User: The target is small nuclear ribonucleoprotein E from Teleostei: MAYRGQGQKVQKVMVQPINLIFRYLQNRSRIQVWLYEQVNMRIEGCIIGFDEYMNLVLDDAEEVHMKTKNRKPLGRIMLKGDNITLLQSVSN

The starting nanobody, numbered sequentially like the target, is: QVQLVESGGGLVQPGGSLRLSCAASGFISDRSIFAWFRQAPGKEREGVSWLILRTGKETYVDSVKDRFTISRHNANNTVYLQMNMLKPEDTAIYYCAALVSRSGDIFRPSDIYWGQGTQVTVSS

Predicted structure:
Amino acid sequence: MAYRGQGQKVQKVMVQPINLIFRYLQNRSRIQVWLYEQVNMRIEGCIIGFDEYMNLVLDDAEEVHMKTKNRKPLGRIMLKGDNITLLQSVSN
Amino acid sequence: QVQLVESGGGLVQPGGSLRLSCAASGFISDRSIFAWFRQAPGKEREGVSWLILRTGKETYVDSVKDRFTISRHNANNTVYLQMNMLKPEDTAIYYCAALVSRSGDIFRPSDIYWGQGTQVTVSS
């Protein structure tokens, strides 16, 4: 019984960074990154590198604003691992 | 160039234990990450555990937490996966992987080295 509480929406699953990082680094899949204490904006991009602290280098990155769905291009960025709570595949 | 050789796979009954070894040759720096992956029949290869050499941090996926232990020899050239309380769903080819930082601050796809894999079969 995965959802005892509300049951109205699918909850995001816990991050499995080793699986996601490996998959995305090899497949160049686009991912969505959930940020610590930030519910209104997420980052999307393709992982092209990372370090031992799980800081990620994303290419073709965008800010995605969850209420408006507006997108702001960021180009190539590094995300600090301490700010990441969840990595999720974006369907192509 | 880095080479990885796994050993220790085999057939074991449910509830049993196995210890996998990954012997590394070539340059290994303190910034390297060792990982164990597995691939069950019909499934994608998945990470199981990893060890960050610089910090000693061990990470496990939930399905093996408290049953598997990743560790290394003091010389930094051999990494182990102790697998206890084995279940039929642990049946897979187990691969050692290393991410070896050679010239930069980040790991790229070209920094990943794979072993050939060792079969683990958990069956009555």

Expert: Every structure and binding outcome here comes from computation, not experiment.

User: True or false: the binder swaps R31->N + D105->R + P109->I weaken binding.

Expert: False, predicted binding strengthens, making this variant the incumbent. Position 31 loses its salt bridge to target E52, but R105 replaces an acid beside target D51 and bridges both acids. I109 extends proline's contact with target L25 to Q26. Either gain could contribute.

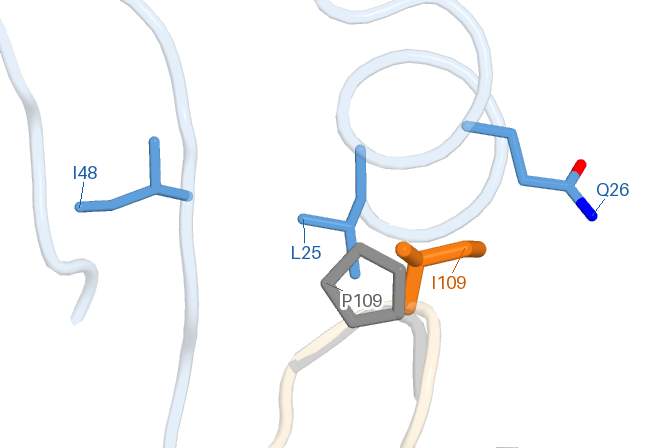
P109->I near target L25, Q26 and I48, with the old side chain gray, the new orange and the target's residues blue. Each close-up shows one of several predicted models, with close polar atoms joined by dashes; the text counts only contacts that most of the models share.

User: Is the effect of L99->V + I106->L on affinity positive, negative, or null?

Expert: Negative, as modelled. In the incumbent, L99 rests against target F22 and F50, and I106 against target G49 and V57. The variant cannot be placed reliably, so poorer fit is only a guess.

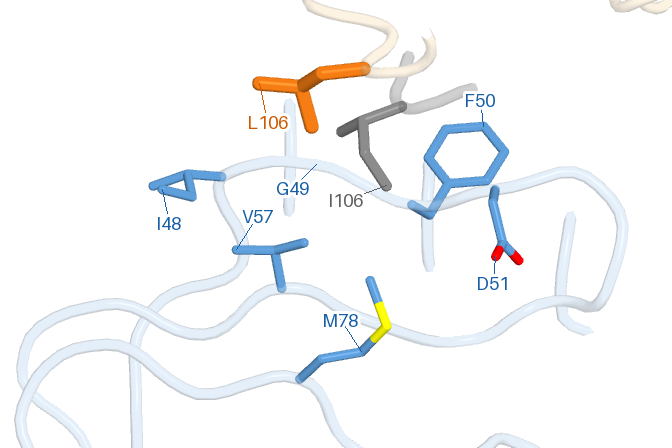
I106->L overlaid on the incumbent's pose, near target G49, F50 and V57.

User: Does the L99->P + F107->W variant enhance binding?

Expert: No, predicted binding falls sharply. The incumbent's F107 pairs backbones with target F50, which L99 also touches. Proline might distort the loop, or tryptophan crowd it, but the new arrangement is uncertain.

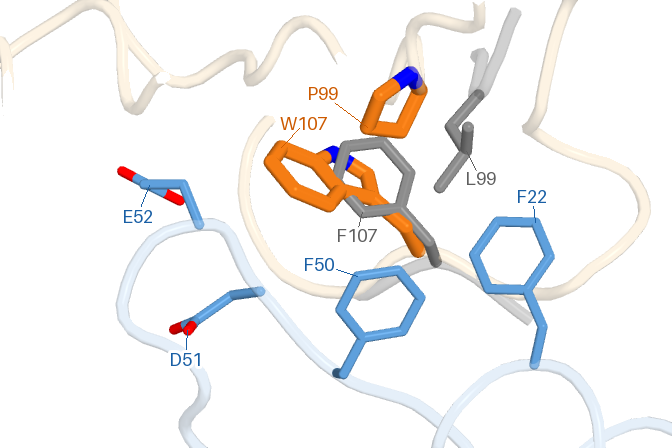
L99->P + F107->W near target F22, F50, D51 and E52.

User: Does R108->K bind more tightly than the incumbent?

Expert: No, predicted binding is essentially unchanged, so R108 stays. Both side chains only graze target L25 and I48, which may explain the tolerance.

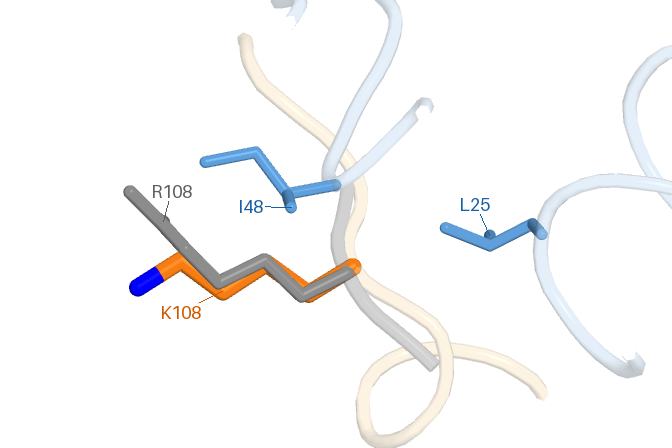
R108->K near target L25 and I48.

User: Does A35->S + R54->Y + R105->K make a better binder?

Expert: No, a worse one is predicted. It replaces R54, which bridges to target E52, and R105, which bridges to target D51 and E52; A35 only skims target I18. Weaker charge pairing is plausible, though no dependable pose confirms it.

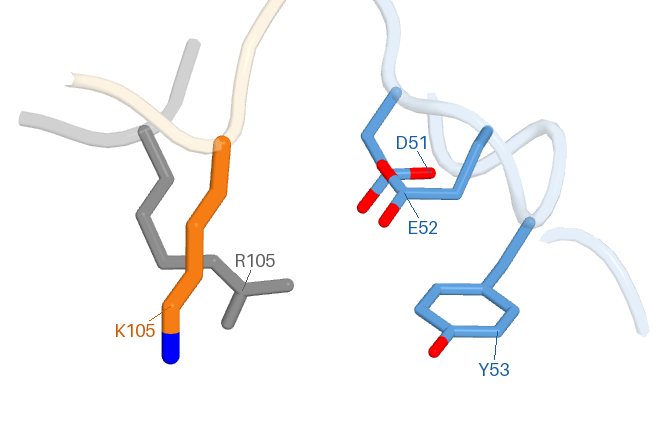
R105->K near target D51, E52 and Y53.

User: True or false: V100->A weakens binding.

Expert: False, computed binding strengthens, and A100 is kept. Neither residue touches the target steadily, and binder W50 loses contact with target M54, so the contacts leave the gain unexplained.

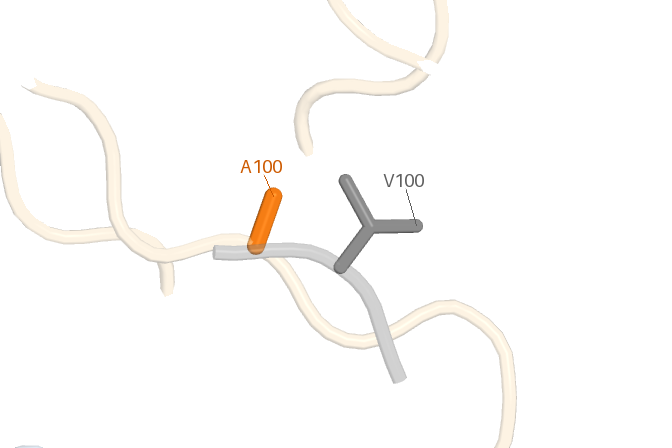
V100->A, with no target residue close enough to draw.

User: Is the effect of S29->T + S101->K positive, negative, or null?

Expert: Positive for predicted affinity, and both swaps carry forward. Neither position has a stable target contact before or after. Binder W50 gains target F22, while I106 and F107 each lose some packing, leaving no clear cause.

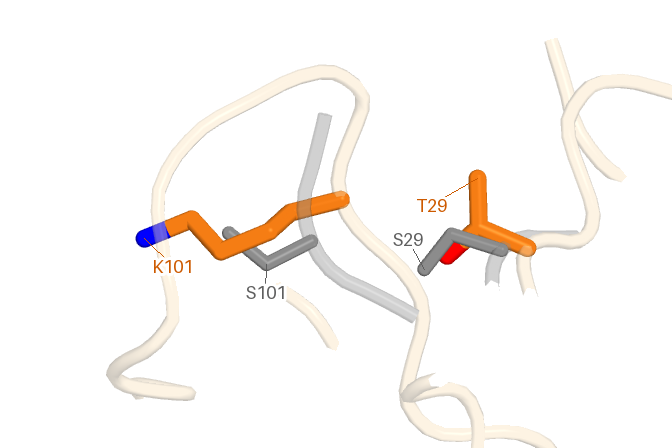
S29->T + S101->K, with no target residue close enough to draw.

User: Does R105->H + R108->W enhance binding?

Expert: No, it greatly reduces modelled binding. Mostly neutral histidine loses R105's salt bridge to target D51, and the binder shifts. W108 gains packing against target I48 and V57, apparently too little to compensate.

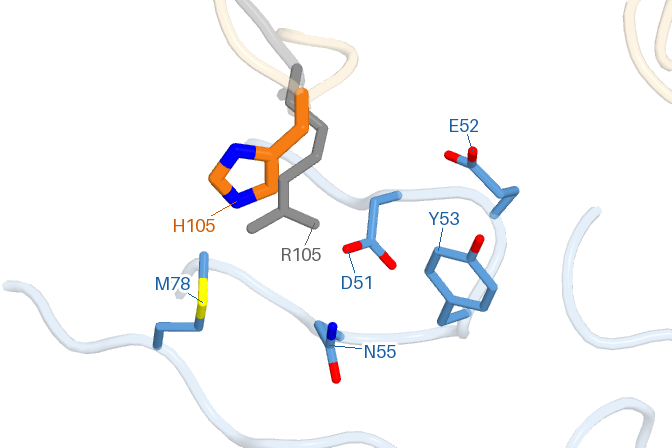
R105->H near target D51, E52 and M78.

User: Does W50->G + R105->L bind more tightly than the incumbent?

Expert: No, predicted binding is weaker. Glycine removes the ring covering target I18, N19 and F22, and leucine cannot pair with target D51's charge. New backbone hydrogen bonds to target N19 may soften the loss.

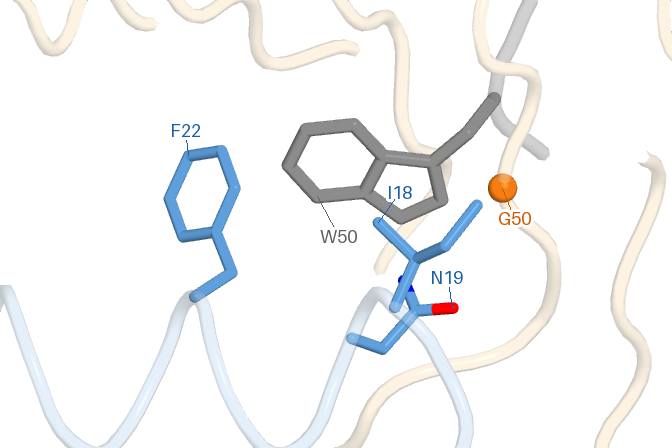
W50->G near target I18, N19 and F22.

User: Does L99->Y + I109->N make a better binder?

Expert: No, a worse one, by prediction. Y99 keeps target F50 and adds F22, which binder W50 loses. N109 trades packing on target Q26 for packing on L25 and a hydrogen bond to its backbone. Polar groups may suit this largely oily patch poorly.

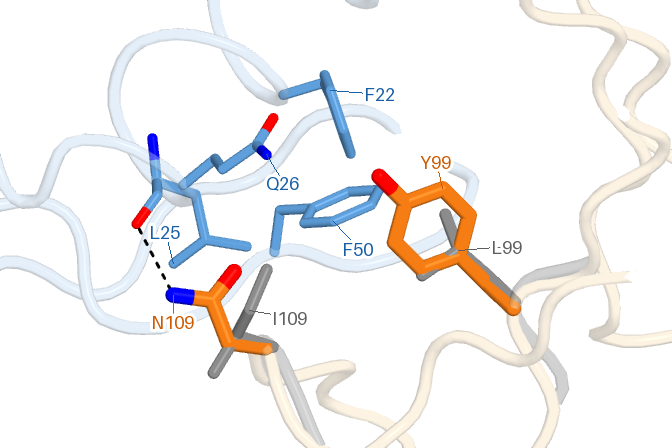
L99->Y + I109->N near target F22, L25, Q26 and F50.

User: True or false: I52->N + R105->L + I109->T weakens binding.

Expert: True, predicted binding becomes much weaker. N52 trades packing on target E52 for a hydrogen bond to its backbone, L105 loses the bridge to target D51, and T109 hardly reaches target Q26. The blame cannot be divided among them.

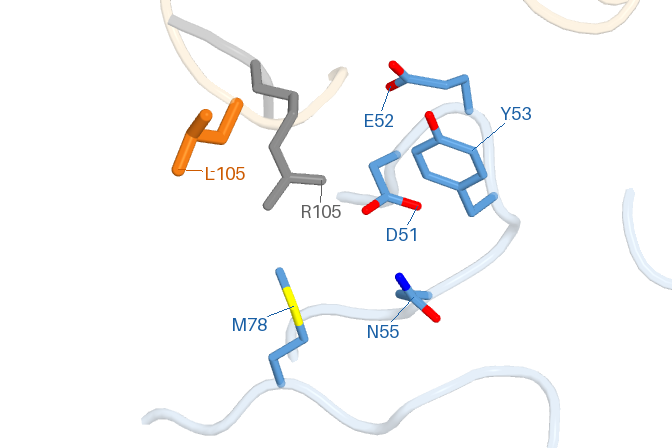
R105->L near target D51, E52 and M78.

User: Is the effect of S103->T + I106->P + I109->P positive, negative, or null?

Expert: Strongly negative for computed affinity. Position 103 still lacks a steady contact, P106 keeps most contacts but loses target D51, and P109 touches target L25 instead of Q26. Two prolines may constrain the CDR3 loop unfavorably.

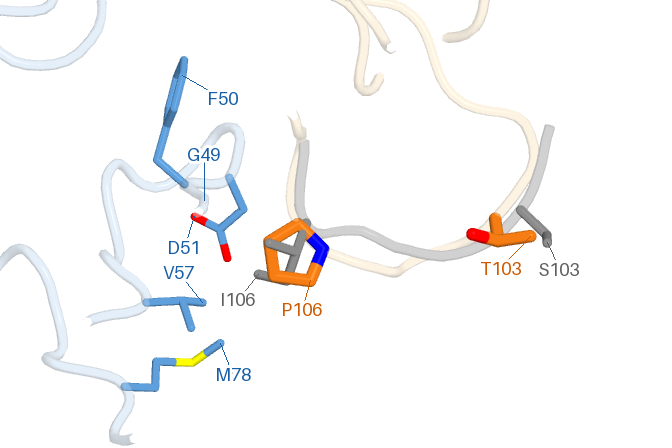
S103->T + I106->P near target G49, F50, D51 and V57.

User: Does N31->K + W50->M + I52->F enhance binding?

Expert: No, predicted binding drops steeply. M50 retains target I18 but loses F22 and the hydrogen bond to N19. F52 loses isoleucine's packing on target E52, which position 31 only brushes either way. Side-chain shape seems to matter beyond hydrophobicity.

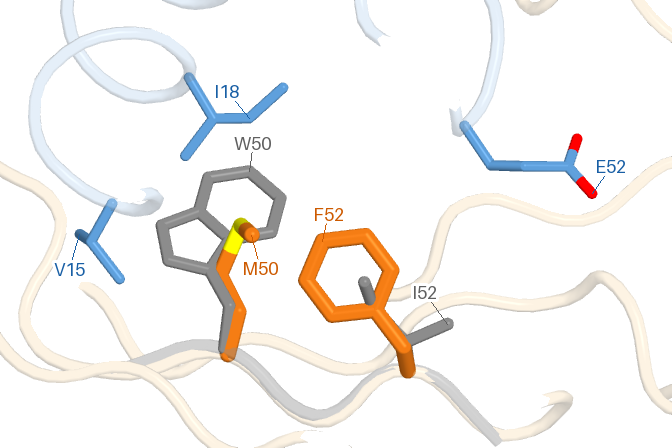
W50->M + I52->F near target V15, I18 and E52, with the old binder overlaid on the new pose.

User: Does N31->T + F107->G + I109->L bind more tightly than the incumbent?

Expert: No, modelled binding is far weaker. G107 keeps the backbone hydrogen bond to target F50 but loses packing on D51, and the binder shifts. T31 gains target E52 and L109 adds target L25, so the missing ring or glycine's flexibility is a likely, though unproven, cause.

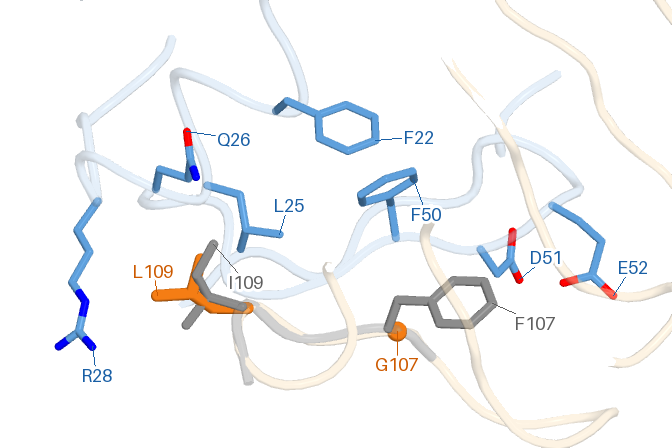
F107->G + I109->L near target L25, Q26, F50 and D51.

User: Does F107->S + I109->R make a better binder?

Expert: No, a much worse one is expected. Polar residues replace hydrophobic ones that lie against target D51 and Q26, respectively. Lost packing could explain it, but the variant has no trustworthy pose.

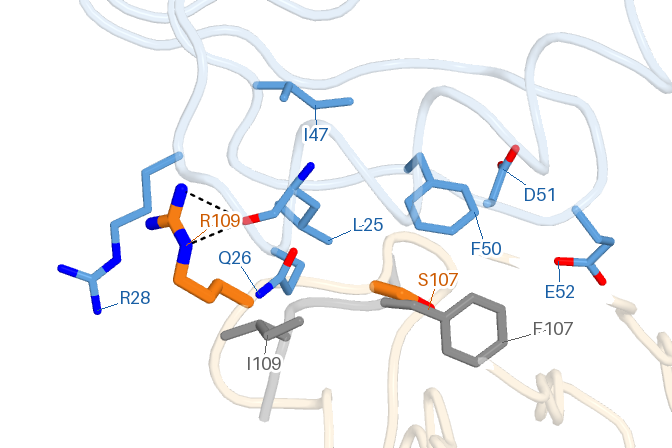
F107->S + I109->R near target L25, Q26, F50 and D51.

User: True or false: N31->R + R54->I weakens binding.

Expert: False, predicted binding strengthens, and this becomes the incumbent. R31 forms a salt bridge with target E52, which N31 scarcely reaches. I54 gives up its predecessor's bridge and contact with target Y53 but still packs against E52. That acid may be better served from position 31.

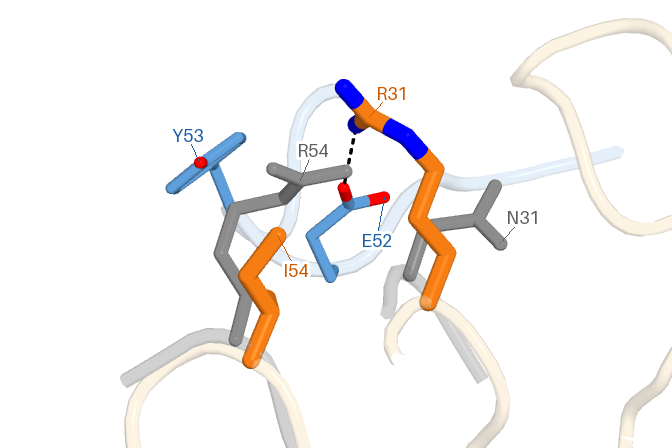
N31->R + R54->I near target E52 and Y53.

User: Is the effect of W50->Y + L99->N + R105->Y positive, negative, or null?

Expert: Strongly negative for predicted affinity. Y50 loses target F22 and the hydrogen bond to N19, while N99 puts a polar group against target F50. These costs seem to outweigh Y105's hydrogen bond to target D51, which the incumbent's R105 now only grazes.

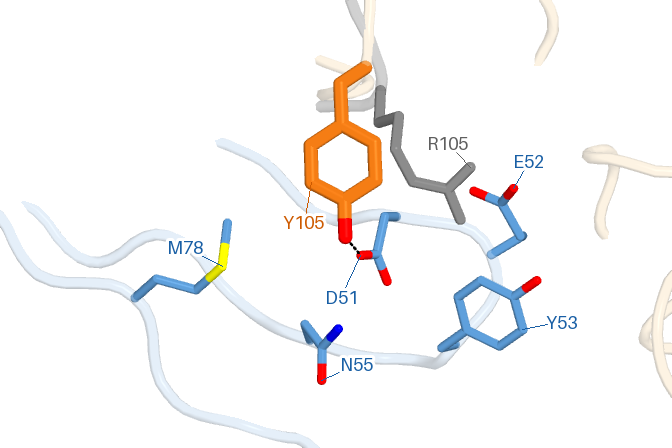
R105->Y near target D51, E52 and M78.

User: Does R31->T + R108->K + I112->F enhance binding?

Expert: No, it greatly reduces computed binding. T31 loses the bridge to target E52, while F112 keeps target F22 and adds F50. Since R108->K alone is neutral in an earlier incumbent, the lost bridge or added bulk is more suspect.

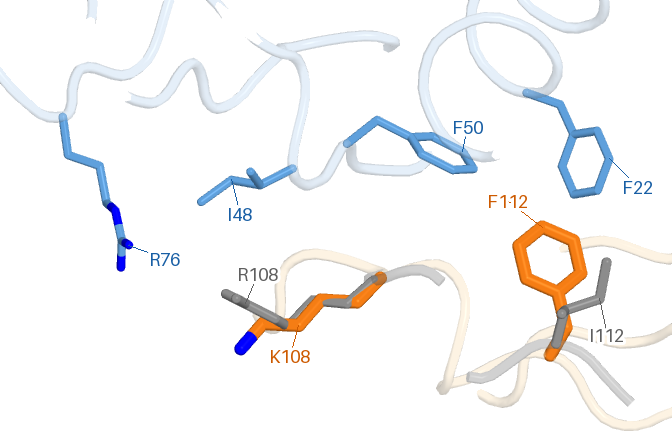
R108->K + I112->F near target F22, I48, F50 and R76.

User: Which design is best overall?

Expert: The incumbent carrying S29->T + R54->I + V100->A + S101->K + D105->R + P109->I, with R31 restored, is predicted to bind far better than the start, with a confidently modelled interface: QVQLVESGGGLVQPGGSLRLSCAASGFITDRSIFAWFRQAPGKEREGVSWLILITGKETYVDSVKDRFTISRHNANNTVYLQMNMLKPEDTAIYYCAALAKRSGRIFRISDIYWGQGTQVTVSS

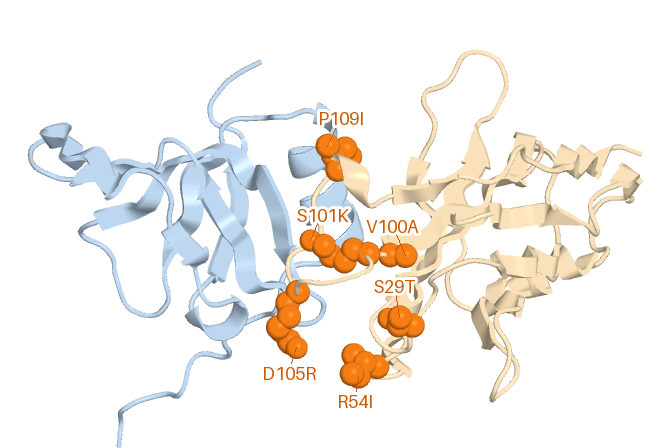
The final complex, with the target pale blue, the binder pale orange and side chains differing from the start as orange spheres.

User: What does this target want from a binder?

Expert: The predictions favor hydrophobic cover for the target's helical face, I18, F22 and L25, supplied by binder I33, F37, W50, I52, I109 and I112, with W50 also hydrogen-bonding to target N19. At the target's strand, they favor aliphatic L99 and I106 against target F50, and F107 pairing backbones with it while packing on target D51. Near acidic target D51 and E52, they favor binder arginines at 31 and 105, while 54 can be isoleucine. Binder A100 is the only gain isolated to one swap, despite lacking steady contact.

They disfavor variants that replace W50 or F107, put polar residues at 99 or 109, add prolines to CDR3, or remove R105. Those warnings come from combined swaps, so each position's share remains uncertain.